User: The target is a nuclease-related domain-containing protein from Oceanobacillus.

Target sequence: MITKRREKTRDLMLYDLLVHRMDFSNKERQIYEKIKQGYEGERRFDQLCDEIDGNNLILQDLLFTHNNTTFQIDSVIITKDTIYLLEIKNYKGEYIYENDRLIKMPNIEIIQPLHQLHRSEALFRNLMTGFKYTLPIKSLVIFIHPHFTLYQAPVKTPLCLTNSSPIICTKNQA

Starting binder: DYDEIISGLKEVQERLDELRENDGDPEEIAELASIHIVILAILIVPMIEDGDGDEPDIQELLQQLRSALEILQRIRRRR

Predicted complex (target, then binder):
Amino acid sequence: MITKRREKTRDLMLYDLLVHRMDFSNKERQIYEKIKQGYEGERRFDQLCDEIDGNNLILQDLLFTHNNTTFQIDSVIITKDTIYLLEIKNYKGEYIYENDRLIKMPNIEIIQPLHQLHRSEALFRNLMTGFKYTLPIKSLVIFIHPHFTLYQAPVKTPLCLTNSSPIICTKNQA
Amino acid sequence: DYDEIISGLKEVQERLDELRENDGDPEEIAELASIHIVILAILIVPMIEDGDGDEPDIQELLQQLRSALEILQRIRRRR
């Protein structure tokens, strides 16, 4: 059950408003398309979550605060036995995982999404340190684009390739 | 223990209400709302699984969760 819904960012709302009222430079258009594609992937993930029949709570796009530090998590799924912290990426095309790097073929290195996710996980754990009864926390990167292909994906990494149920993705990493 | 978690939940709620009524530090309000959201979610999931999601005690906790989310979102928009 999605308990908290995702909203467009201020930047996306501004770009959506301006795209019909001014000429974008090539750089501005590239920025807009990247922001737009990211939001569209997150919306696709939310639609899949709406289709999940289960007793889980799903919190989308939360900005948490701990010790005057803010951190954003794309999706938090709370089940009876686990808290899942999810980063959603909407990359399209063919990628290769090599030497702990993600490369868009043929040769464009992409910033590794696991580093961002691990930072958010550490902050979330610190937020919850004061509580005696908490659940195991697991973090995953979800590649949501139906035309995303990852070659040489490592076994037992927090990377998931699916447009199906997020819970199924977290359990079926083979 | 369930009773300890419920007692802790009440303390967070009371402190959050006090800060809001007295125009308290937005950062402290955001931190308490963040904690409140997660504790509520941990409590609610097994209750829904074991019972009927429409029961009044579950609905009351869900309303508290929605209220905490609204508080956090409001503070986020000010930034």

All structures and binding outcomes here come from computed models of the complex, not from measurements.

What happens with A to L at position 30 and I to F at position 39 of the binder?

Reply: This step is a large predicted loss. L30 moves from target T65 to L63, while F39 still meets target F131. Binder E31 and S34 lose hydrogen bonds to the target backbone, which may explain the damage.

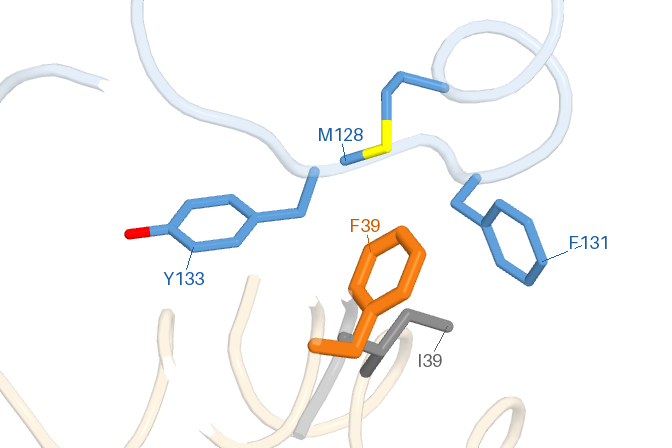
I to F at position 39, old side chain gray and new orange, with target M128, F131 and Y133 in blue. These views use one predicted model apiece and draw its polar contacts as dashes; the discussion ignores those that don't recur across predictions.

User: And E to D at position 27, A to L at 30, L to P at 62 and R to E at 77?

Reply: They come out behind the start in the prediction. Reversing the charge at 77 removes a salt bridge to target E7, and proline may disturb the binder's third helix. D27 and L30 engage the target much as before.

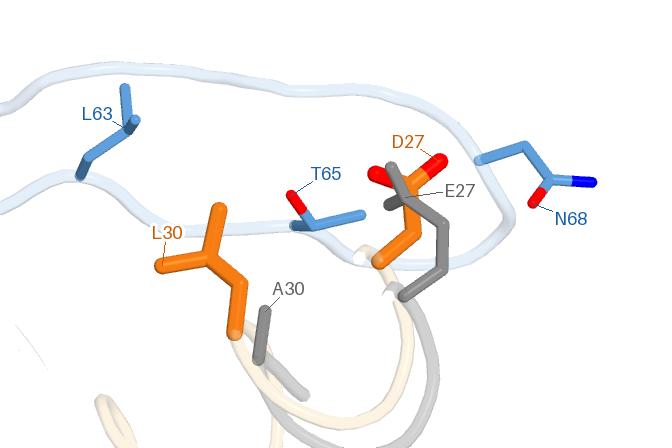
A to L at 30 and E to D at 27, with target L63, T65 and N68.

User: What about I to L at position 5, S to Y at 34, I to F at 42 and L to H at 65?

Reply: The result is a poorer predicted binder. Y34 reaches target L62 and L63, and F42 adds target I78, but the binder shifts and loses packing against target T65. The rings may be too bulky for the original fit.

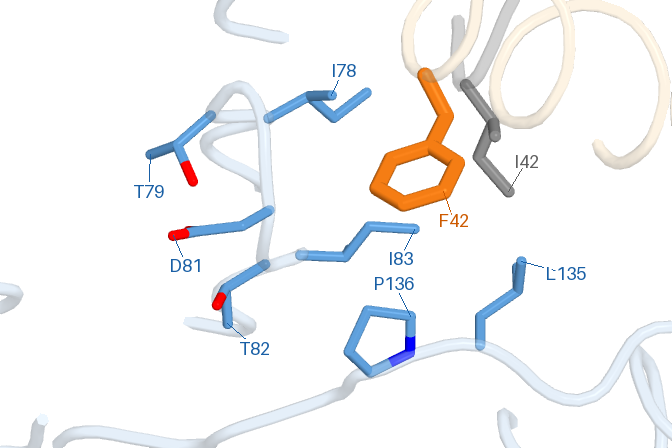
I to F at 42, with target I78, I83 and L135.

User: E to G at position 4 with V to A at 12?

Reply: That pair is predicted to be harmful. G4 cannot keep the salt bridge to target K132. Position 12 has no stable target contact either way, so any effect there is probably indirect.

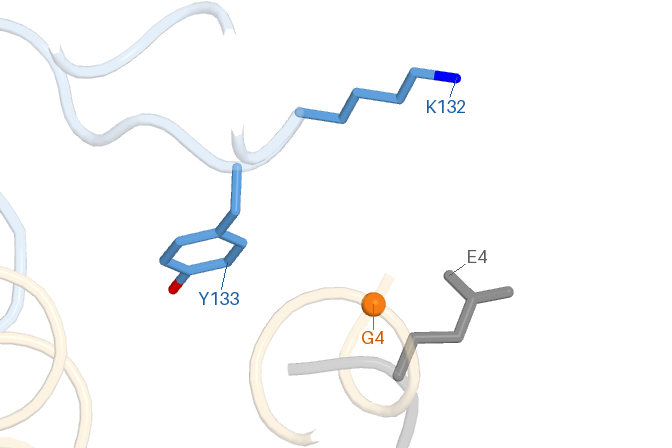
E to G at 4, with target K132 and Y133.

User: How about V to A at position 38 and Q to H at 73?

Reply: They fall far behind in the prediction. A38 keeps target M128 but loses F124, while position 73 remains peripheral. Alanine may leave this hydrophobic patch underfilled.

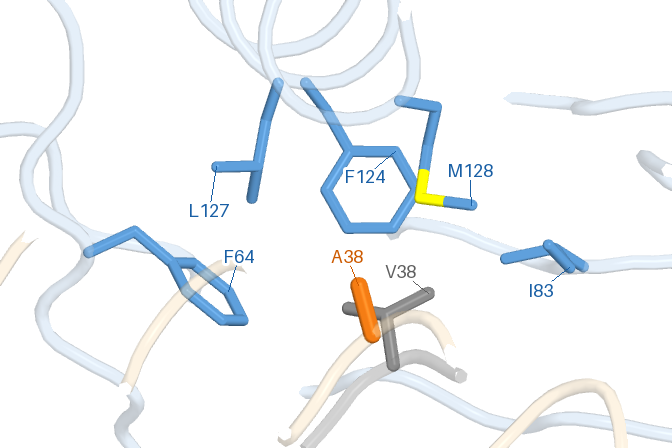
V to A at 38, with target F64, F124 and M128.

User: And E to K at position 27, I to L at 48, L to F at 69 and R to K at 76?

Reply: This is a predicted loss. K76 lacks arginine's salt bridge and hydrogen bond to target D61, F69 loses target L62, and L48 only grazes target N55. Any of these could contribute.

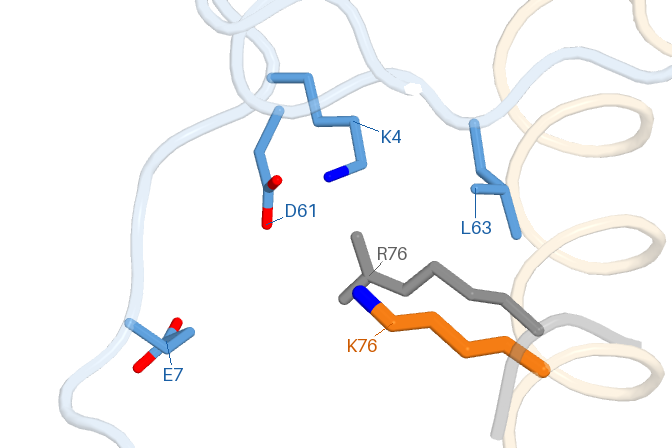
R to K at 76, with target K4, D61 and L63.

User: What does E to G at position 4 do alongside I to V at 5?

Reply: The pair is predicted to be tolerated, and the start remains the running best. Contacts with target K132 and Y133 disappear, so both seem dispensable here. That casts suspicion on A12 in the earlier pairing.

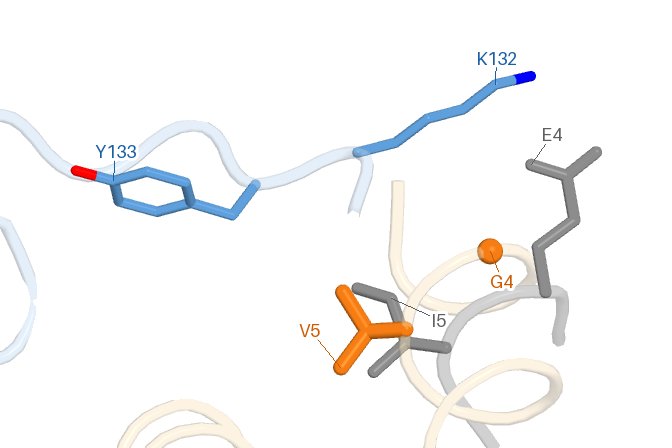
I to V at 5 and E to G at 4, with target K132 and Y133.

User: Next, E to S at position 31, V to I at 38, I to F at 39 and L to V at 69?

Reply: This step is a predicted gain and becomes the running best. On the second helix, I38 trades target M128 for L62 and F64, while F39 picks up target M128 beside F131. S31 hydrogen-bonds to the backbone of target T65, replacing bonds to H66 and N67, and V69 keeps only target K4. Fuller hydrophobic packing may help, though no substitution is isolated.

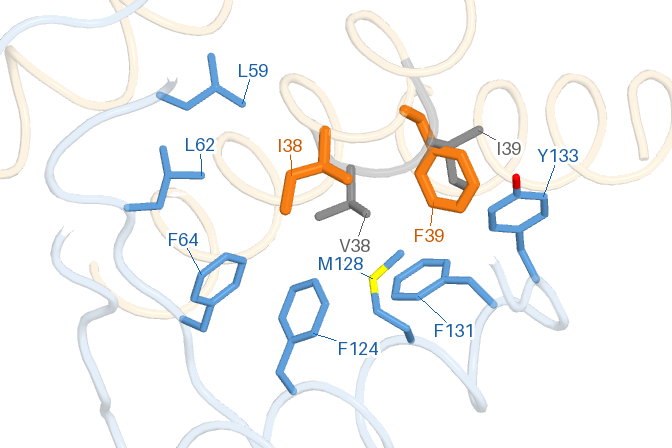
V to I at 38 and I to F at 39, with target L62, F64, M128 and F131.

User: From there, F to Q at position 39 and Q to M at 73?

Reply: They are predicted to be damaging. Q39 loses target M128, and the binder's first helix loses its packing on target F131. A polar amide probably suits this oily patch poorly. M73 makes no lasting contact.

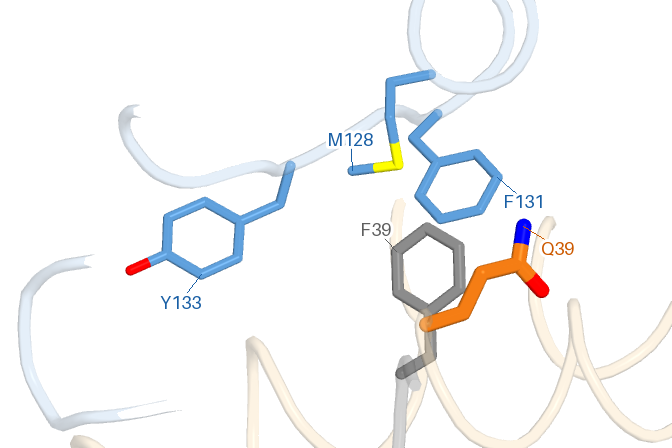
F to Q at 39, with target M128, F131 and Y133.

User: What about A to L at position 41 and E to Q at 49?

Reply: This gives a poorer predicted binder. L41 adds target L59 to L57 and I78, but the binder shifts, perhaps to make room. Neutral Q49 also gives up the salt bridge to target K80.

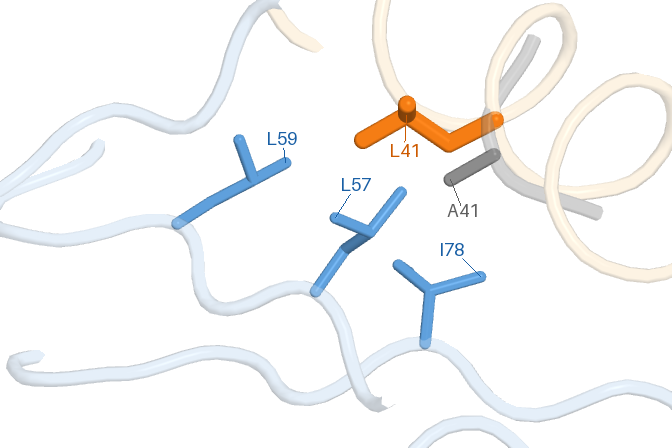
A to L at 41, with target L57, L59 and I78.

User: And I to W at position 38 with R to K at 77?

Reply: The predicted loss is large. W38 leaves target L62 and F64 for V76, I83 and L135, suggesting it cannot fit where isoleucine sits. K77 loses arginine's links to target E7 and R10.

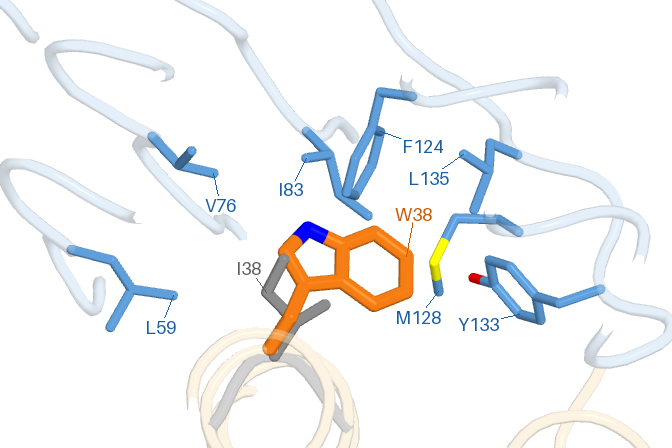
I to W at 38, with target V76, I83, F124 and L135.

User: I to V at position 42 and R to K at 76?

Reply: These are predicted to be harmless, leaving the running best unchanged. The shorter V42 loses target L135 but retains I83 and Y133. K76 keeps a hydrogen bond to target Q72 and adds one to D61, perhaps offset by repulsion from target K4.

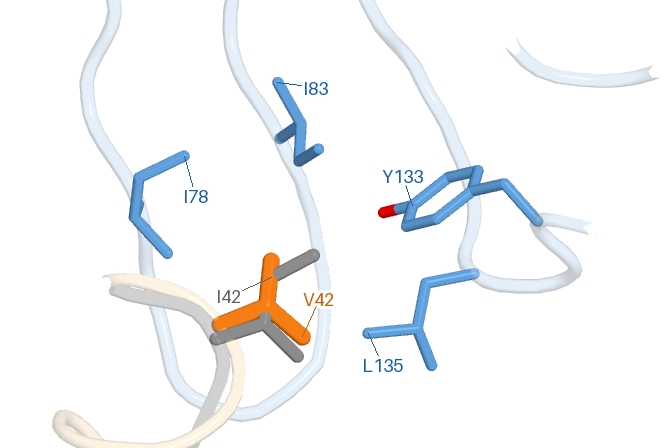
I to V at 42, with target I83, Y133 and L135.

User: How do F to Y at position 39, I to W at 44, E to R at 49 and R to E at 78 fare?

Reply: They come out behind in the prediction. The binder repositions, Y39 leaves target M128 and F131 for Y133, and positive R49 cannot pair with target K80. W44 still meets target L57, gaining no partner for its bulk.

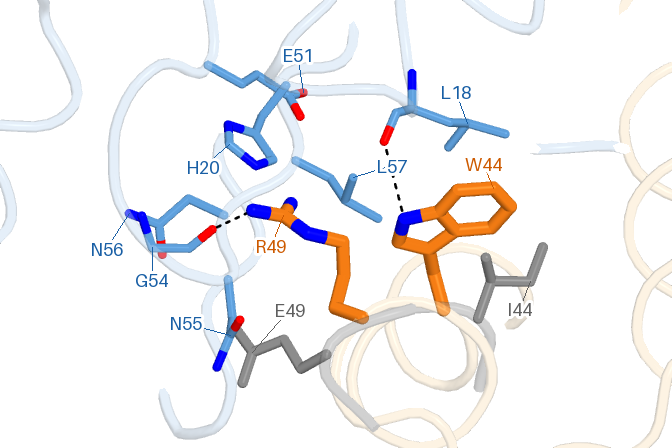
E to R at 49 and I to W at 44, with target G54, N55 and L57, the old binder overlaid on the new pose.

User: What about L to Y at position 72 and Q to D at 73?

Reply: The pair is predicted to be advantageous and joins the running best. Y72 keeps leucine's contact with target K4, adds L62, and hydrogen-bonds to the target backbone at D61 and L63, which leucine's side chain cannot do. D73 turns a glancing contact into a salt bridge with target K4, despite the like charge of nearby E7. Either or both may be responsible.

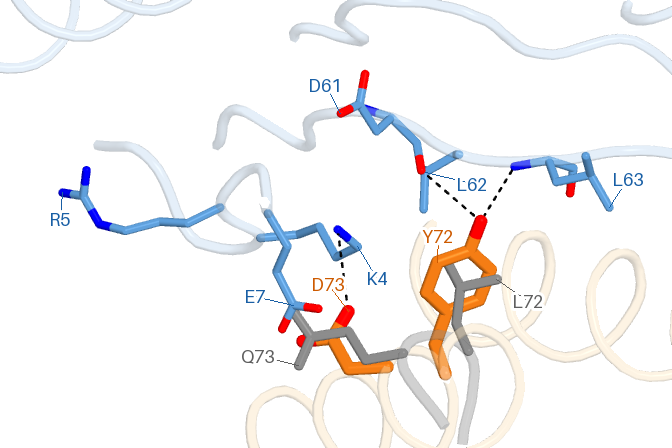
L to Y at 72 and Q to D at 73, with target K4, D61, L62 and L63.

User: Then E to V at position 27, F to I at 39, R to T at 76 and R to I at 79?

Reply: They come out level in the prediction and are not kept. V27 loses the hydrogen bond to target T70, I79 loses one to target R10, and I39 and T76 disengage. The contacts do not explain why this costs so little.

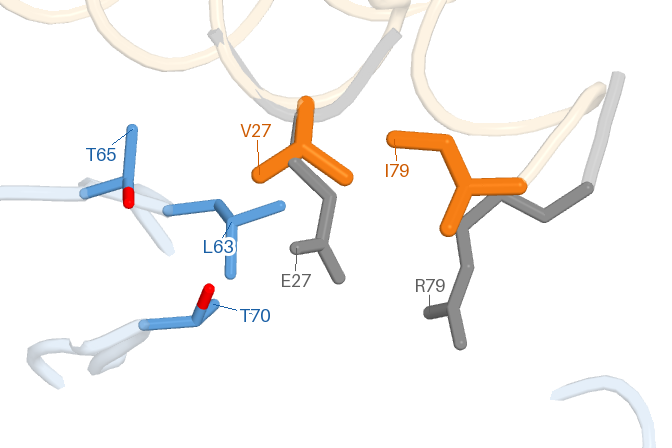
E to V at 27 and R to I at 79, with target L63, T65 and T70.

User: And S to Y at position 31, S to T at 34, F to D at 39 and Y to R at 72?

Reply: This is a far poorer predicted binder. It has no reliable placement on the target, so its contacts cannot be read. Plausibly, replacing S31, S34 and Y72 disrupts their bonds to the target backbone, while D39 brings charge to a hydrophobic patch.

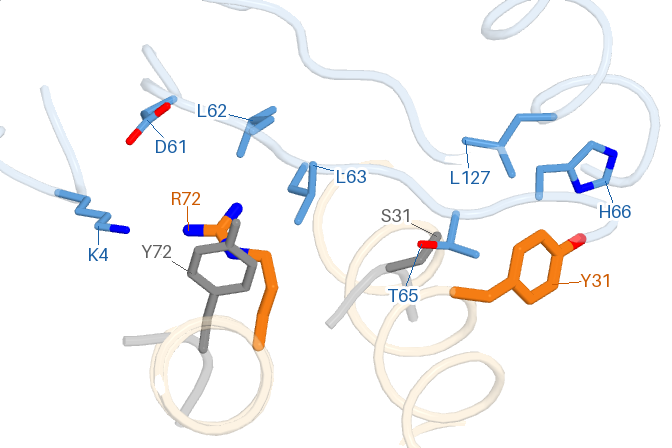
S to Y at 31 and Y to R at 72, with target D61, L63 and T65.

User: What of E to K at position 28, I to A at 42, R to Q at 76 and R to L at 79?

Reply: They are predicted to be tolerated, without replacing the running best. A42 loses target I78 but keeps Y133, Q76 hydrogen-bonds to target K4 and D61, and K28 stays peripheral. Position 79 holds target R10 through its own backbone, which leucine also supplies.

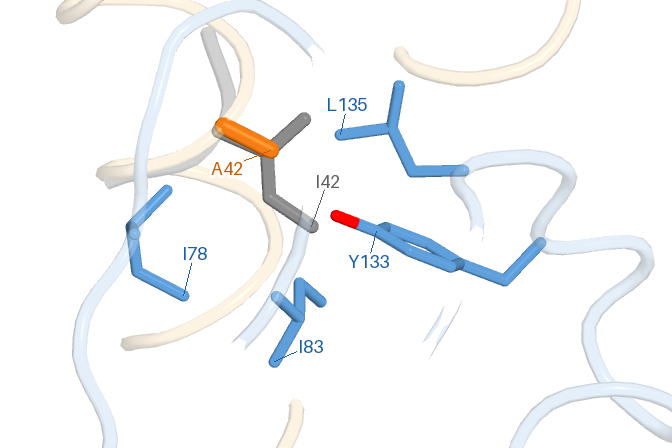
I to A at 42, with target I78 and Y133.

User: E to D at position 27 and L to A at 61?

Reply: Predicted binding is about unchanged, so the running best stands. D27 exchanges target L63 and T70 for a backbone hydrogen bond to T65. Binder position 61 has no stable target contact before or after.

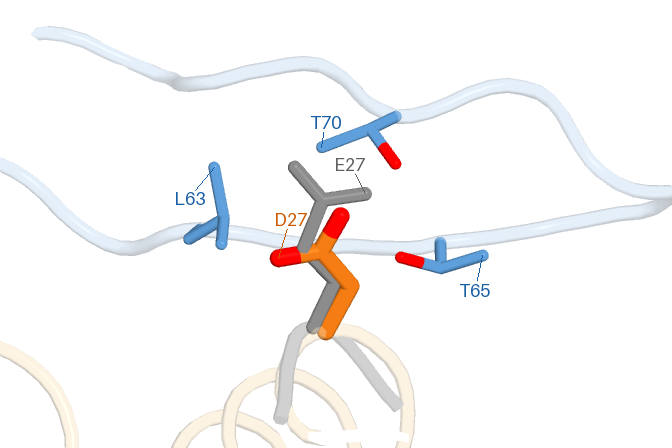
E to D at 27, with target L63, T65 and T70.

User: Which design is best overall, and what does this target want?

Reply: The best predicted binder carries S31, I38, F39, V69, Y72 and D73, and comes out ahead of the start with a confidently modelled interface.

Its sequence: DYDEIISGLKEVQERLDELRENDGDPEEIASLASIHIIFLAILIVPMIEDGDGDEPDIQELLQQLRSAVEIYDRIRRRR

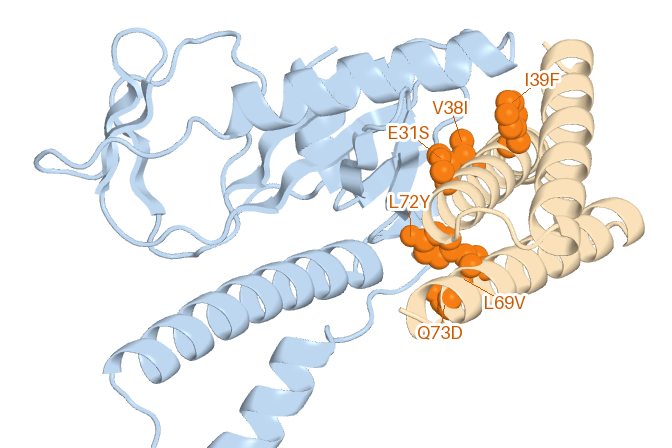
The final complex, target pale blue and binder pale orange, with side chains that differ from the start as orange spheres.

The predictions favor a hydrophobic face on the second helix: medium-sized I38 against target L62, F64 and F124, nonpolar residues at 35 and 39 near target F131, and compact A41 and V45 against target L57 and I78. Around it, they favor small S31 and S34 and aromatic Y72 bonding to the target backbone, acidic E49 and D73 beside target K80 and K4, and R77 opposite target E7.

Binder positions 27, 76 and 79 appear forgiving, and 42 accepts smaller side chains. Because substitutions come in groups, the cautions are inferences: avoid alanine or tryptophan at 38, polar or charged groups at 39, extra bulk at 30, 34 or 41, and charge reversal at 49 or 77.